The starting design is a 64-residue minibinder with three strands and a helix, set against a possible zinc metallopeptidase from Candidatus Dojkabacteria.

Target sequence: MQLDQFEQYVQEGITRIPADFREHLENVSLVIEDFPTAHQFNKMRLKHKWQLFGLYEGVPLPKRTSSYSMVLPDKITLFRQPLVNYARDEEHLRQLVANVIWHEIAHYFGYTEEEVRKAESERGIVY

Starting design: RRYLIFFGKANGKAAAIKVRREDGEVRKEVVEYDEDITDEELEAIIRQAVEVLELYEELEELLQ

Backbone model:
Amino acid sequence: MQLDQFEQYVQEGITRIPADFREHLENVSLVIEDFPTAHQFNKMRLKHKWQLFGLYEGVPLPKRTSSYSMVLPDKITLFRQPLVNYARDEEHLRQLVANVIWHEIAHYFGYTEEEVRKAESERGIVY
Amino acid sequence: RRYLIFFGKANGKAAAIKVRREDGEVRKEVVEYDEDITDEELEAIIRQAVEVLELYEELEELLQ
Repeated sequence: MQLDQFEQYVQEGITRIPADFREHLENVSLVIEDFPTAHQFNKMRLKHKWQLFGLYEGVPLPKRTSSYSMVLPDKITLFRQPLVNYARDEEHLRQLVANVIWHEIAHYFGYTEEEVRKAESERGIVY
Repeated sequence: RRYLIFFGKANGKAAAIKVRREDGEVRKEVVEYDEDITDEELEAIIRQAVEVLELYEELEELLQ
């Protein structure tokens, strides 16, 4: 898939963030990479580079104190090649991208992986 | 060609700003914003987004 088309689907996924969540996002950057770095691969204890679709790195909102600095934003990374490779078709890719964006935003709000998985199940989100 | 989408706030109002450098120029696009955001608030968030892009560019140069 061309990078321009993938970027379009990312922007679509961002527009689907509920306003209640979007209003509270502060000092967060979203970027696209082809694959996890070696550091991310090892930190996440991945078995292979195709495994990881997204990653939140930073200080979740509930843990931000009055001493929090805005010098460098928290980062949400979407991994393009894993996502494109997993998707069955373009409609699935659109859904998958939107779901992964939501997943990483939940980590920004302080949800654990287990809590996010539970919330996804209750919302009918299927990967 | 990568892009950065920055989520920022000014005076309690939120926006998401897409920024990327093309041919030496920074291109900026407003992706989402709070319904009652003012132009001044939006411009402040756009400025934050550009500063973040420039910081990432500096970090990439140092990490070569």

The binder's first strand pairs with a target strand, through backbone hydrogen bonds from Ile5 and Phe7 to the target's Asn27, Val28 and Leu30. On one side, the binder's sheet meets a helical surface bearing Glu7, Gln11, Ile14 and Arg22. On the other, its helix rests on the target loop from Val71 to Pro73. All structures and binding effects described here are computed, not measured.

The first round is Y3L+G8V, both in the binder's first strand. Tyr3 packs against the target's Glu7 and Ile32, while Gly8 only grazes Leu25 and Asn27. Predicted affinity is lower, and the variant has no reliable docked position. One possibility is that a branched side chain does not fit where glycine sat, beside the paired backbones.

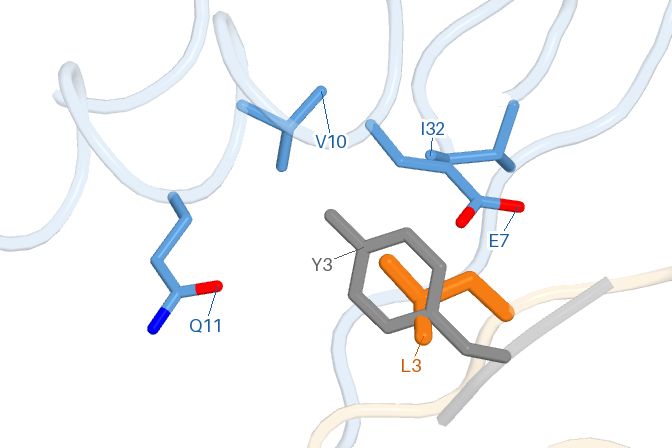
Y3L near target Glu7, Gln11 and Ile32, with the old side chain gray, the new one orange and target residues blue. Dashes in these pictures mark polar contacts in a single prediction; the text follows the consensus of the predictions, so the two can differ.

The next round, Y3G+I5T, removes that same tyrosine and changes Ile5, which lies on the target's Ile14 and pairs with Leu30. Predicted binding is essentially unchanged, and the starting design stays. Gly3 makes no lasting contact, but Thr5, branched like isoleucine, keeps both interactions, and the binder's Lys18 gains a salt bridge to Glu7. The ring appears dispensable here, which casts suspicion on G8V in the previous round.

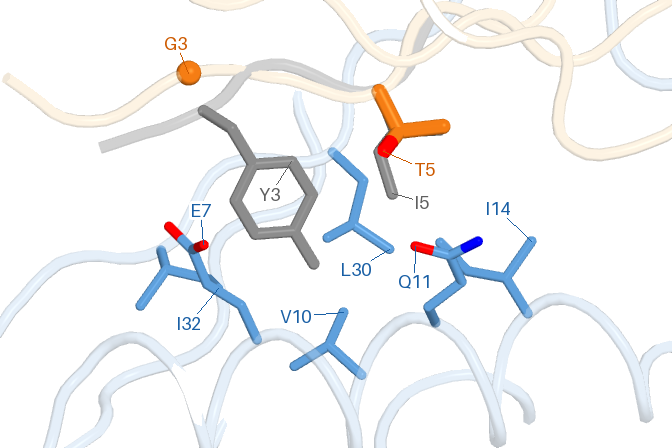
I5T and Y3G with target Glu7, Ile14, Leu30 and Ile32.

In F6V+L59E, the binder gives up Phe6, which covers the target's Asn27 and Pro73, and the helix residue Leu59, which touches Leu72. The pair is predicted to be neutral and is not kept. Both new side chains only skim the target. The binder's Arg2 loses its salt bridge to Glu33, while its Leu4 settles against the target's Val31, perhaps in partial compensation.

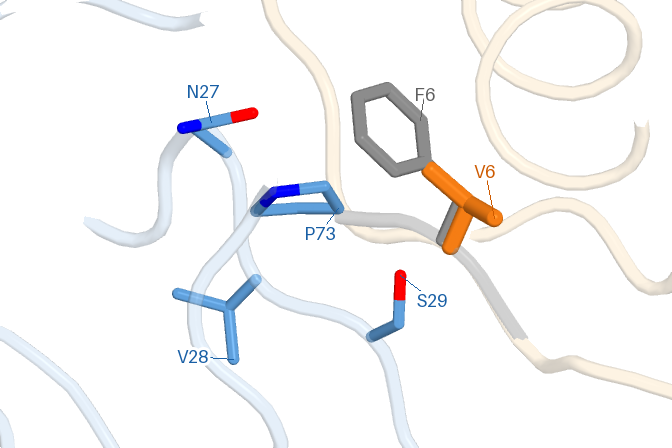
F6V with target Asn27, Val28, Ser29 and Pro73.

E32R+Y56W alters both flanks. The binder's Glu32, in the third strand, touches the target's Thr15 and forms a salt bridge with Arg22; its Tyr56 packs against Ser29 and Leu72. This variant is expected to be a weaker binder. No dependable pose emerges, but an arginine facing Arg22 would replace attraction with repulsion, and tryptophan may be too bulky.

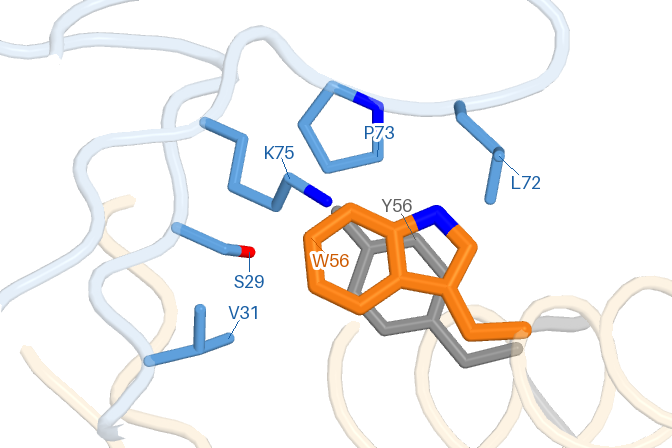
Y56W with target Ser29, Leu72 and Pro73.

I5H+F7E changes the strand-pairing residues. The binder's Ile5 contacts the target's Ile14, and Phe7 sits among Ile14, Ile17, Leu25 and Val28. Predicted affinity is much lower, and the placement of the binder becomes uncertain. Burying a carboxylate among these hydrocarbons would cost it its water without offering a partner, and histidine may add to the mismatch.

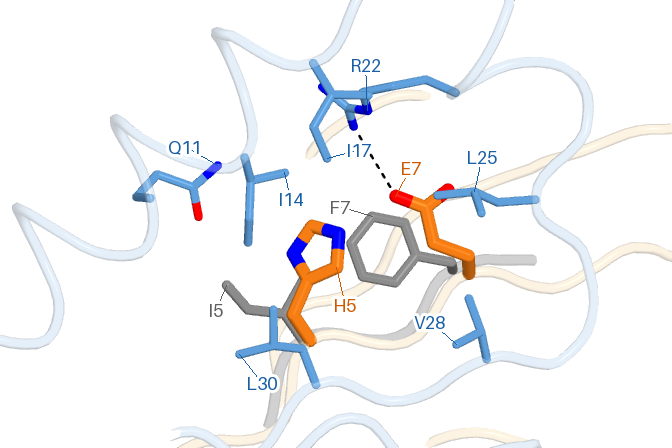
F7E and I5H with target Ile14, Ile17, Leu25, Val28 and Leu30.

F6Y+K18A adds a hydroxyl to the ring lying on the target's Asn27 and Pro73 and shortens Lys18, a second-strand residue that brushes Gln11. Predicted binding is greatly improved, making this the best design so far. Tyr6 keeps the same packing partners and Ala18 remains marginal. The binder's Tyr3 gains a hydrogen bond to Gln11, while Phe7 leaves Ile17 and Glu32 leaves Thr15. Tyrosine plausibly suits a partly polar site, but these small shifts do not explain so large a gain or show which substitution supplies it.

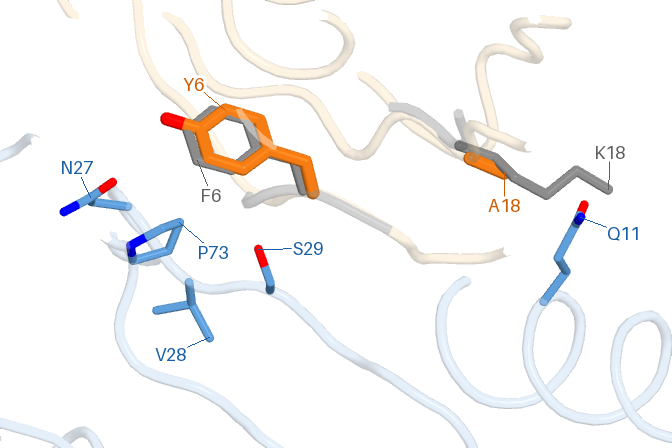
F6Y and K18A with target Gln11, Asn27 and Pro73.

On this new background comes G8I+V52Q. The binder's Gly8 lies just within reach of the target's Leu25 and Asn27, and Val52, in the helix, packs on Pro73. The combination is predicted to be strongly deleterious and yields no trustworthy pose. A branched residue at position 8 again accompanies a loss, although putting a polar amide against the proline ring could also be costly.

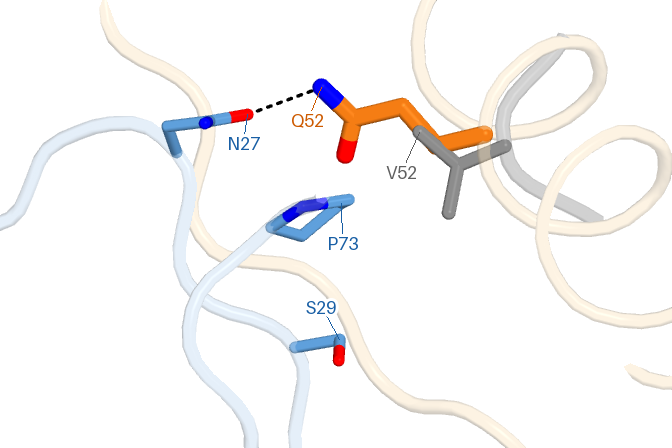
V52Q with target Asn27, Ser29 and Pro73.

The following round is F7I+Q48R. The binder's Phe7 now touches the target's Ile14, Leu25 and Val28, whereas Gln48, in the helix, has no consistent partner. Predicted affinity is higher, and both substitutions are carried forward. Ile7 retains the backbone pairing but packs only on Leu25. Arg48 hydrogen-bonds to Asn27 and to the backbone of Met70 and Val71. Elsewhere in the binder, Tyr3 reaches Met1 and Leu3, Ile5 shifts from Ile14 to Gln11, and Glu29 loses its hydrogen bond to Gln11. Arginine, long and rich in hydrogen-bond donors, is well suited to exposed loop carbonyls and may account for the gain, though it is not tested alone.

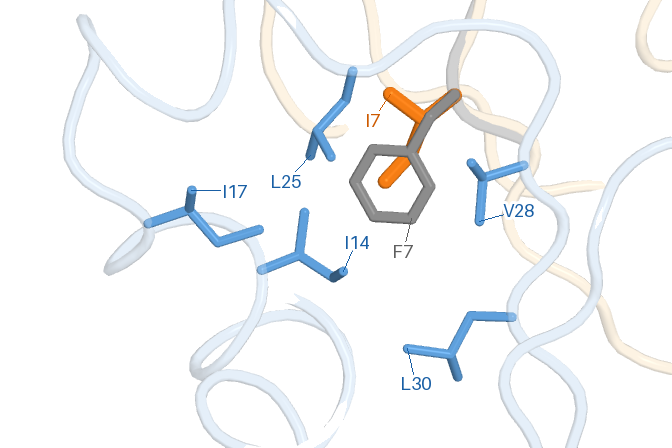
F7I with target Ile14, Leu25 and Val28.

K9A+R20E removes two positive charges from the binder. Lys9 lies along the target's Leu25 and Glu26 and hydrogen-bonds to the backbone of Glu23. Arg20 touches Met1, bonds to the backbone of Gln2 and forms a salt bridge with Glu7. The result is expected to be a stronger binder and becomes the best design so far. Ala9 keeps only Glu26, and Glu20 only Met1, but the binder's Arg1 takes over the bonds to Gln2 and Glu7. That handover may explain why the charge reversal is tolerated; the reason for a net gain is less clear.

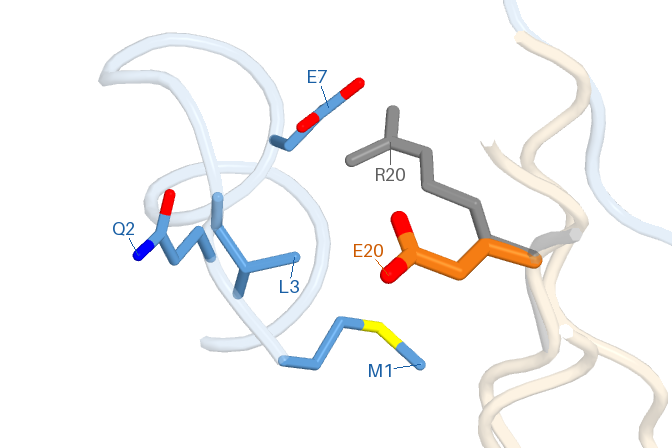
R20E with target Met1, Gln2 and Glu7.

Y33K+D34A falls at the end of the binder's third strand. Tyr33 has only a glancing contact with the target's Arg22, while Asp34 by now forms a salt bridge with it and lies against the like-charged Glu23. Predicted binding is reduced, so the pair is dropped. Neither new residue holds on to the target. Further away, the binder's Arg1 loses Gln2, Tyr3 loses Met1 and Leu3, and Glu20 comes close to Glu7. A more positive surface probably suits Arg22 less well.

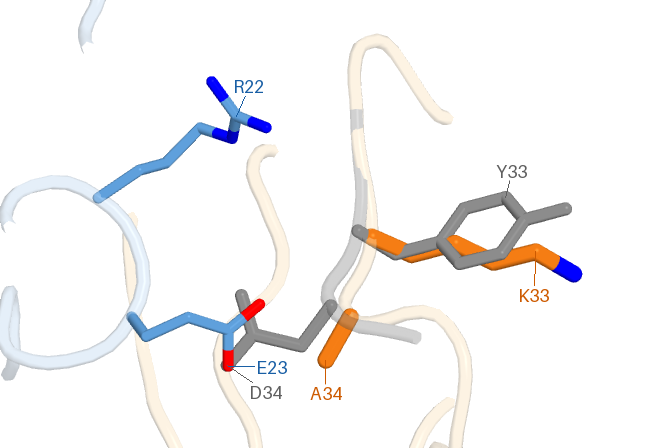
D34A and Y33K with target Arg22 and Glu23.

R1N+E32R replaces the binder's Arg1, bonded to the target's Gln2 and Glu7, and its Glu32, paired with Arg22. These substitutions are predicted to be deleterious. Asn1 makes no stable contact, and like charges now meet at both sites: Arg32 beside the target's Arg22, and Glu20 near its Glu7. The binder's Tyr6 and Ala14 also lose some packing, although Arg48 adds contact with Val71. Poorer charge matching is the likely cause.

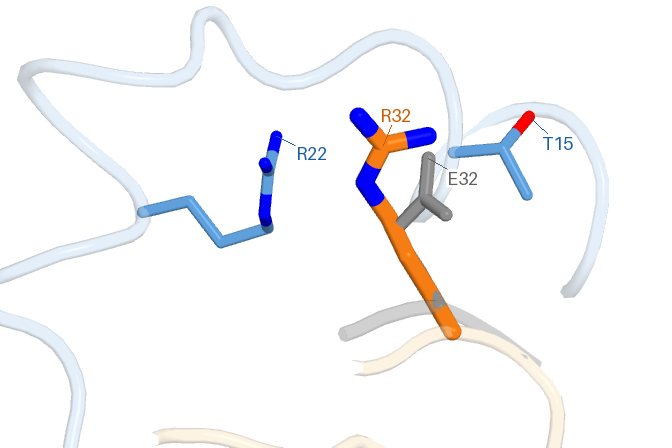
E32R with target Thr15 and Arg22.

In L4R+V31I, the binder's Leu4 lightly touches the target strand from Ser29 to Val31, and the binder's own Val31 packs against Gln11 and Ile14. Predicted affinity falls sharply, with no well-defined complex. Arginine may place a charge in a sheltered spot beside the paired strands, and isoleucine may crowd the target helix.

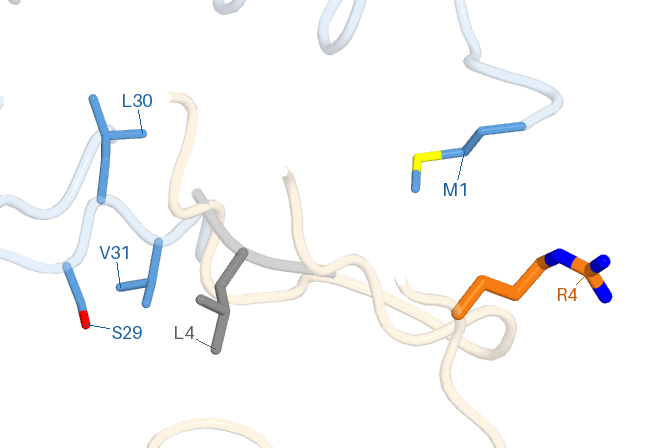
L4R, laid onto the earlier design's pose, with target Ser29, Leu30 and Val31.

R27M+R48V exchanges two binder arginines. Arg27 scarcely reaches the target's Met1, while Arg48 bonds to Asn27, Met70 and Val71. The variant is expected to be a much weaker binder, and its pose is unresolved. Valine's side chain cannot make those hydrogen bonds, which supports a role for Arg48 without excluding an effect of R27M.

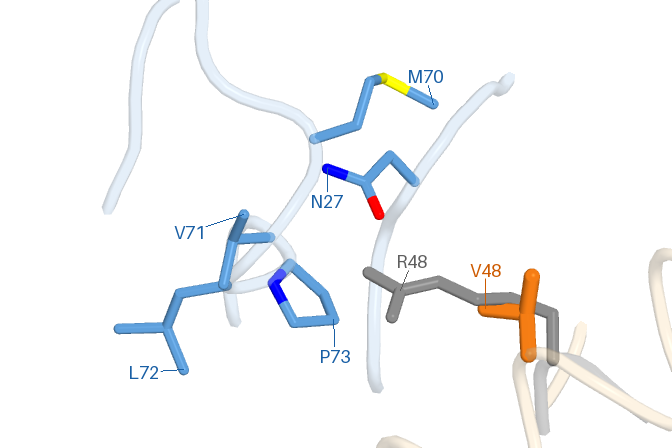
R48V, laid onto the earlier design's pose, with target Asn27, Met70 and Val71.

A14F+Y56I enlarges the binder's Ala14, which sits against the target's Arg22 and Glu23, and replaces Tyr56, now resting on Ser29. Predicted affinity is lower. Phe14 packs on Arg22 and Leu25, the binder's Asp34 loses its contacts with Arg22 and Glu23, and Ile56 makes no steady contact. Either the disturbance around Arg22 or the shorter reach of isoleucine could be responsible.

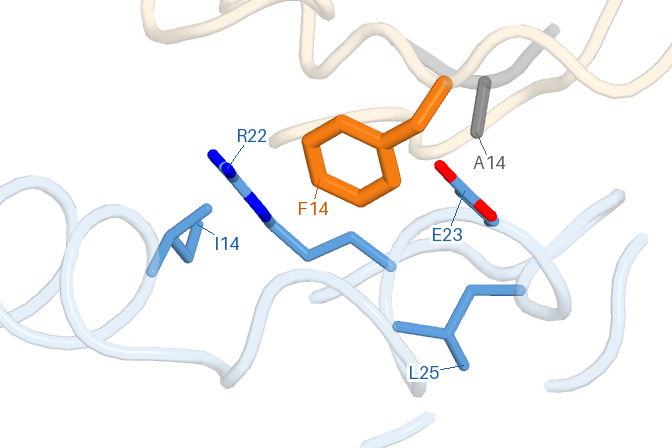
A14F with target Arg22, Glu23 and Leu25.

V31I+L55F adds bulk to the binder's Val31, on the target's Gln11 and Ile14, and to Leu55, on Leu72. Predicted binding is greatly reduced. Both residues keep their partners, so the contacts offer no explanation. V31I has now appeared in two large losses, suggesting little spare room there, though it never appears alone.

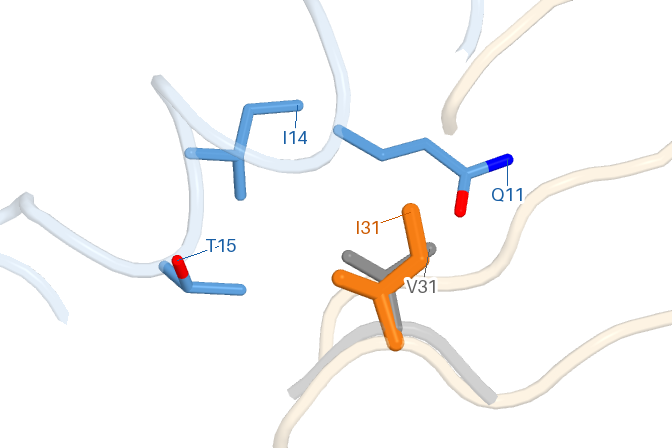
V31I with target Gln11, Ile14 and Thr15.

E20F+D34Y turns two binder acids into aromatics: Glu20, beside the target's Met1, and Asp34, beside Arg22 and Glu23. The effect is predicted to be strongly deleterious. Phe20 still touches Met1 and Tyr34 touches Glu23, but the salt bridge from position 34 is gone. The binder's Tyr3, Ala14 and Leu55 lose contact with Met1, Arg22 and Leu72, respectively, while Arg2 gains a salt bridge to Glu33 and Ile5 reaches Val10. Such scattered changes suggest that the rings shift the binder's seating.

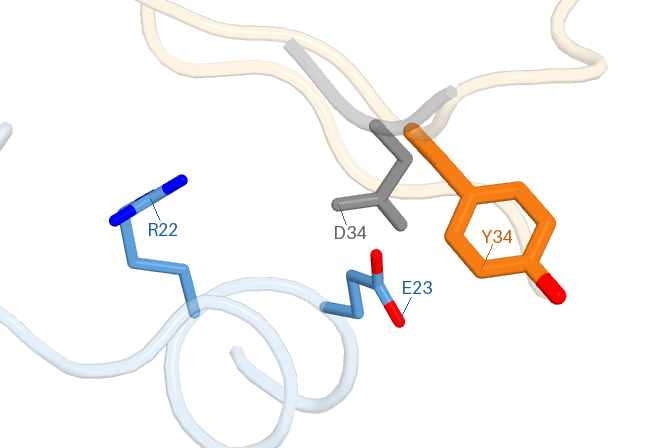
D34Y with target Arg22 and Glu23.

A14Y+E32Q changes the binder's Ala14, against the target's Arg22 and Glu23, and Glu32, a salt-bridge partner of Arg22. Predicted affinity is about the same, and the best design so far is retained. Tyr14 packs on Arg22 and Leu25, and Gln32 hydrogen-bonds to the backbone of Thr15. The binder's Asp34 also loses its bridge to Arg22, and its Ala9 and Val31 lose some packing. These salt bridges therefore seem replaceable when other contacts compensate. Tolerance of a ring at position 14 also points toward Y56I in the earlier loss.

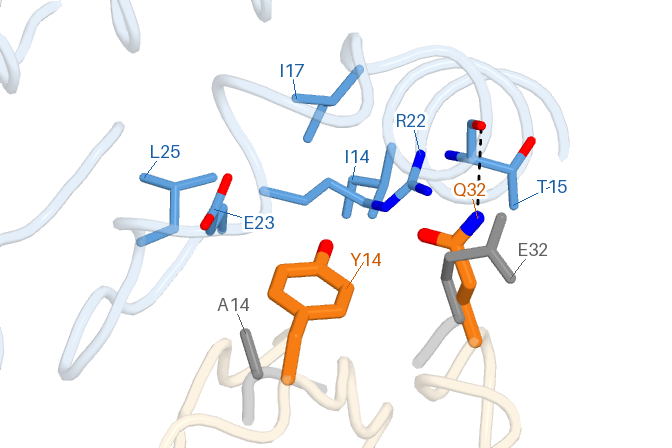
A14Y and E32Q with target Thr15, Arg22 and Leu25.

The best design overall carries F6Y+F7I+K9A+K18A+R20E+Q48R. Its predicted affinity is much higher than that of the starting design, and its interface is modelled with confidence.

Final design: RRYLIYIGAANGKAAAIAVEREDGEVRKEVVEYDEDITDEELEAIIRRAVEVLELYEELEELLQ

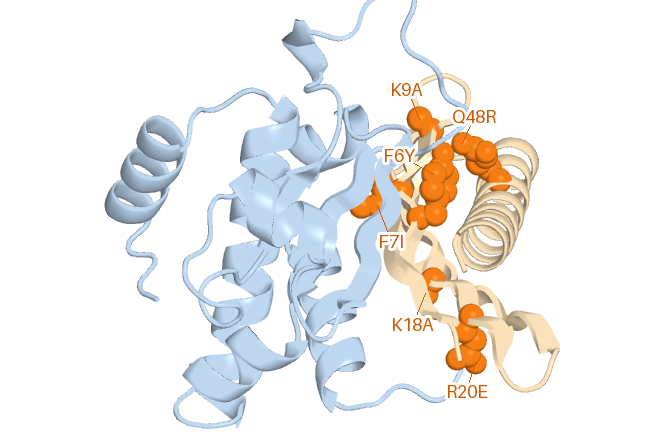
The final complex, with the target pale blue, the binder pale orange and side chains that differ from the start as orange spheres.

Because substitutions come in pairs, preferences at single positions remain inferences. The predictions favor a binder that pairs its first strand with the target's Asn27 to Leu30, using a branched residue at position 5 and a hydrophobic one at position 7. They favor tyrosine at 6, which in the final model packs on Pro73 and hydrogen-bonds to Asn27, and arginine at 48 to reach the backbone of Met70 and Val71. The best design also keeps Val52, Leu55 and Tyr56 against the target's Pro73, Leu72 and Ser29, and a compact valine at 31 against Gln11 and Ile14.

At the edges, the predictions favor a positive side chain near the target's Glu7, supplied by the binder's Arg1, and acidic or neutral polar partners near Arg22, supplied by Glu32 and Asp34. They disfavor positive charge facing Arg22, charge at binder positions 4 and 7, branched replacements for Gly8, and extra bulk at position 31.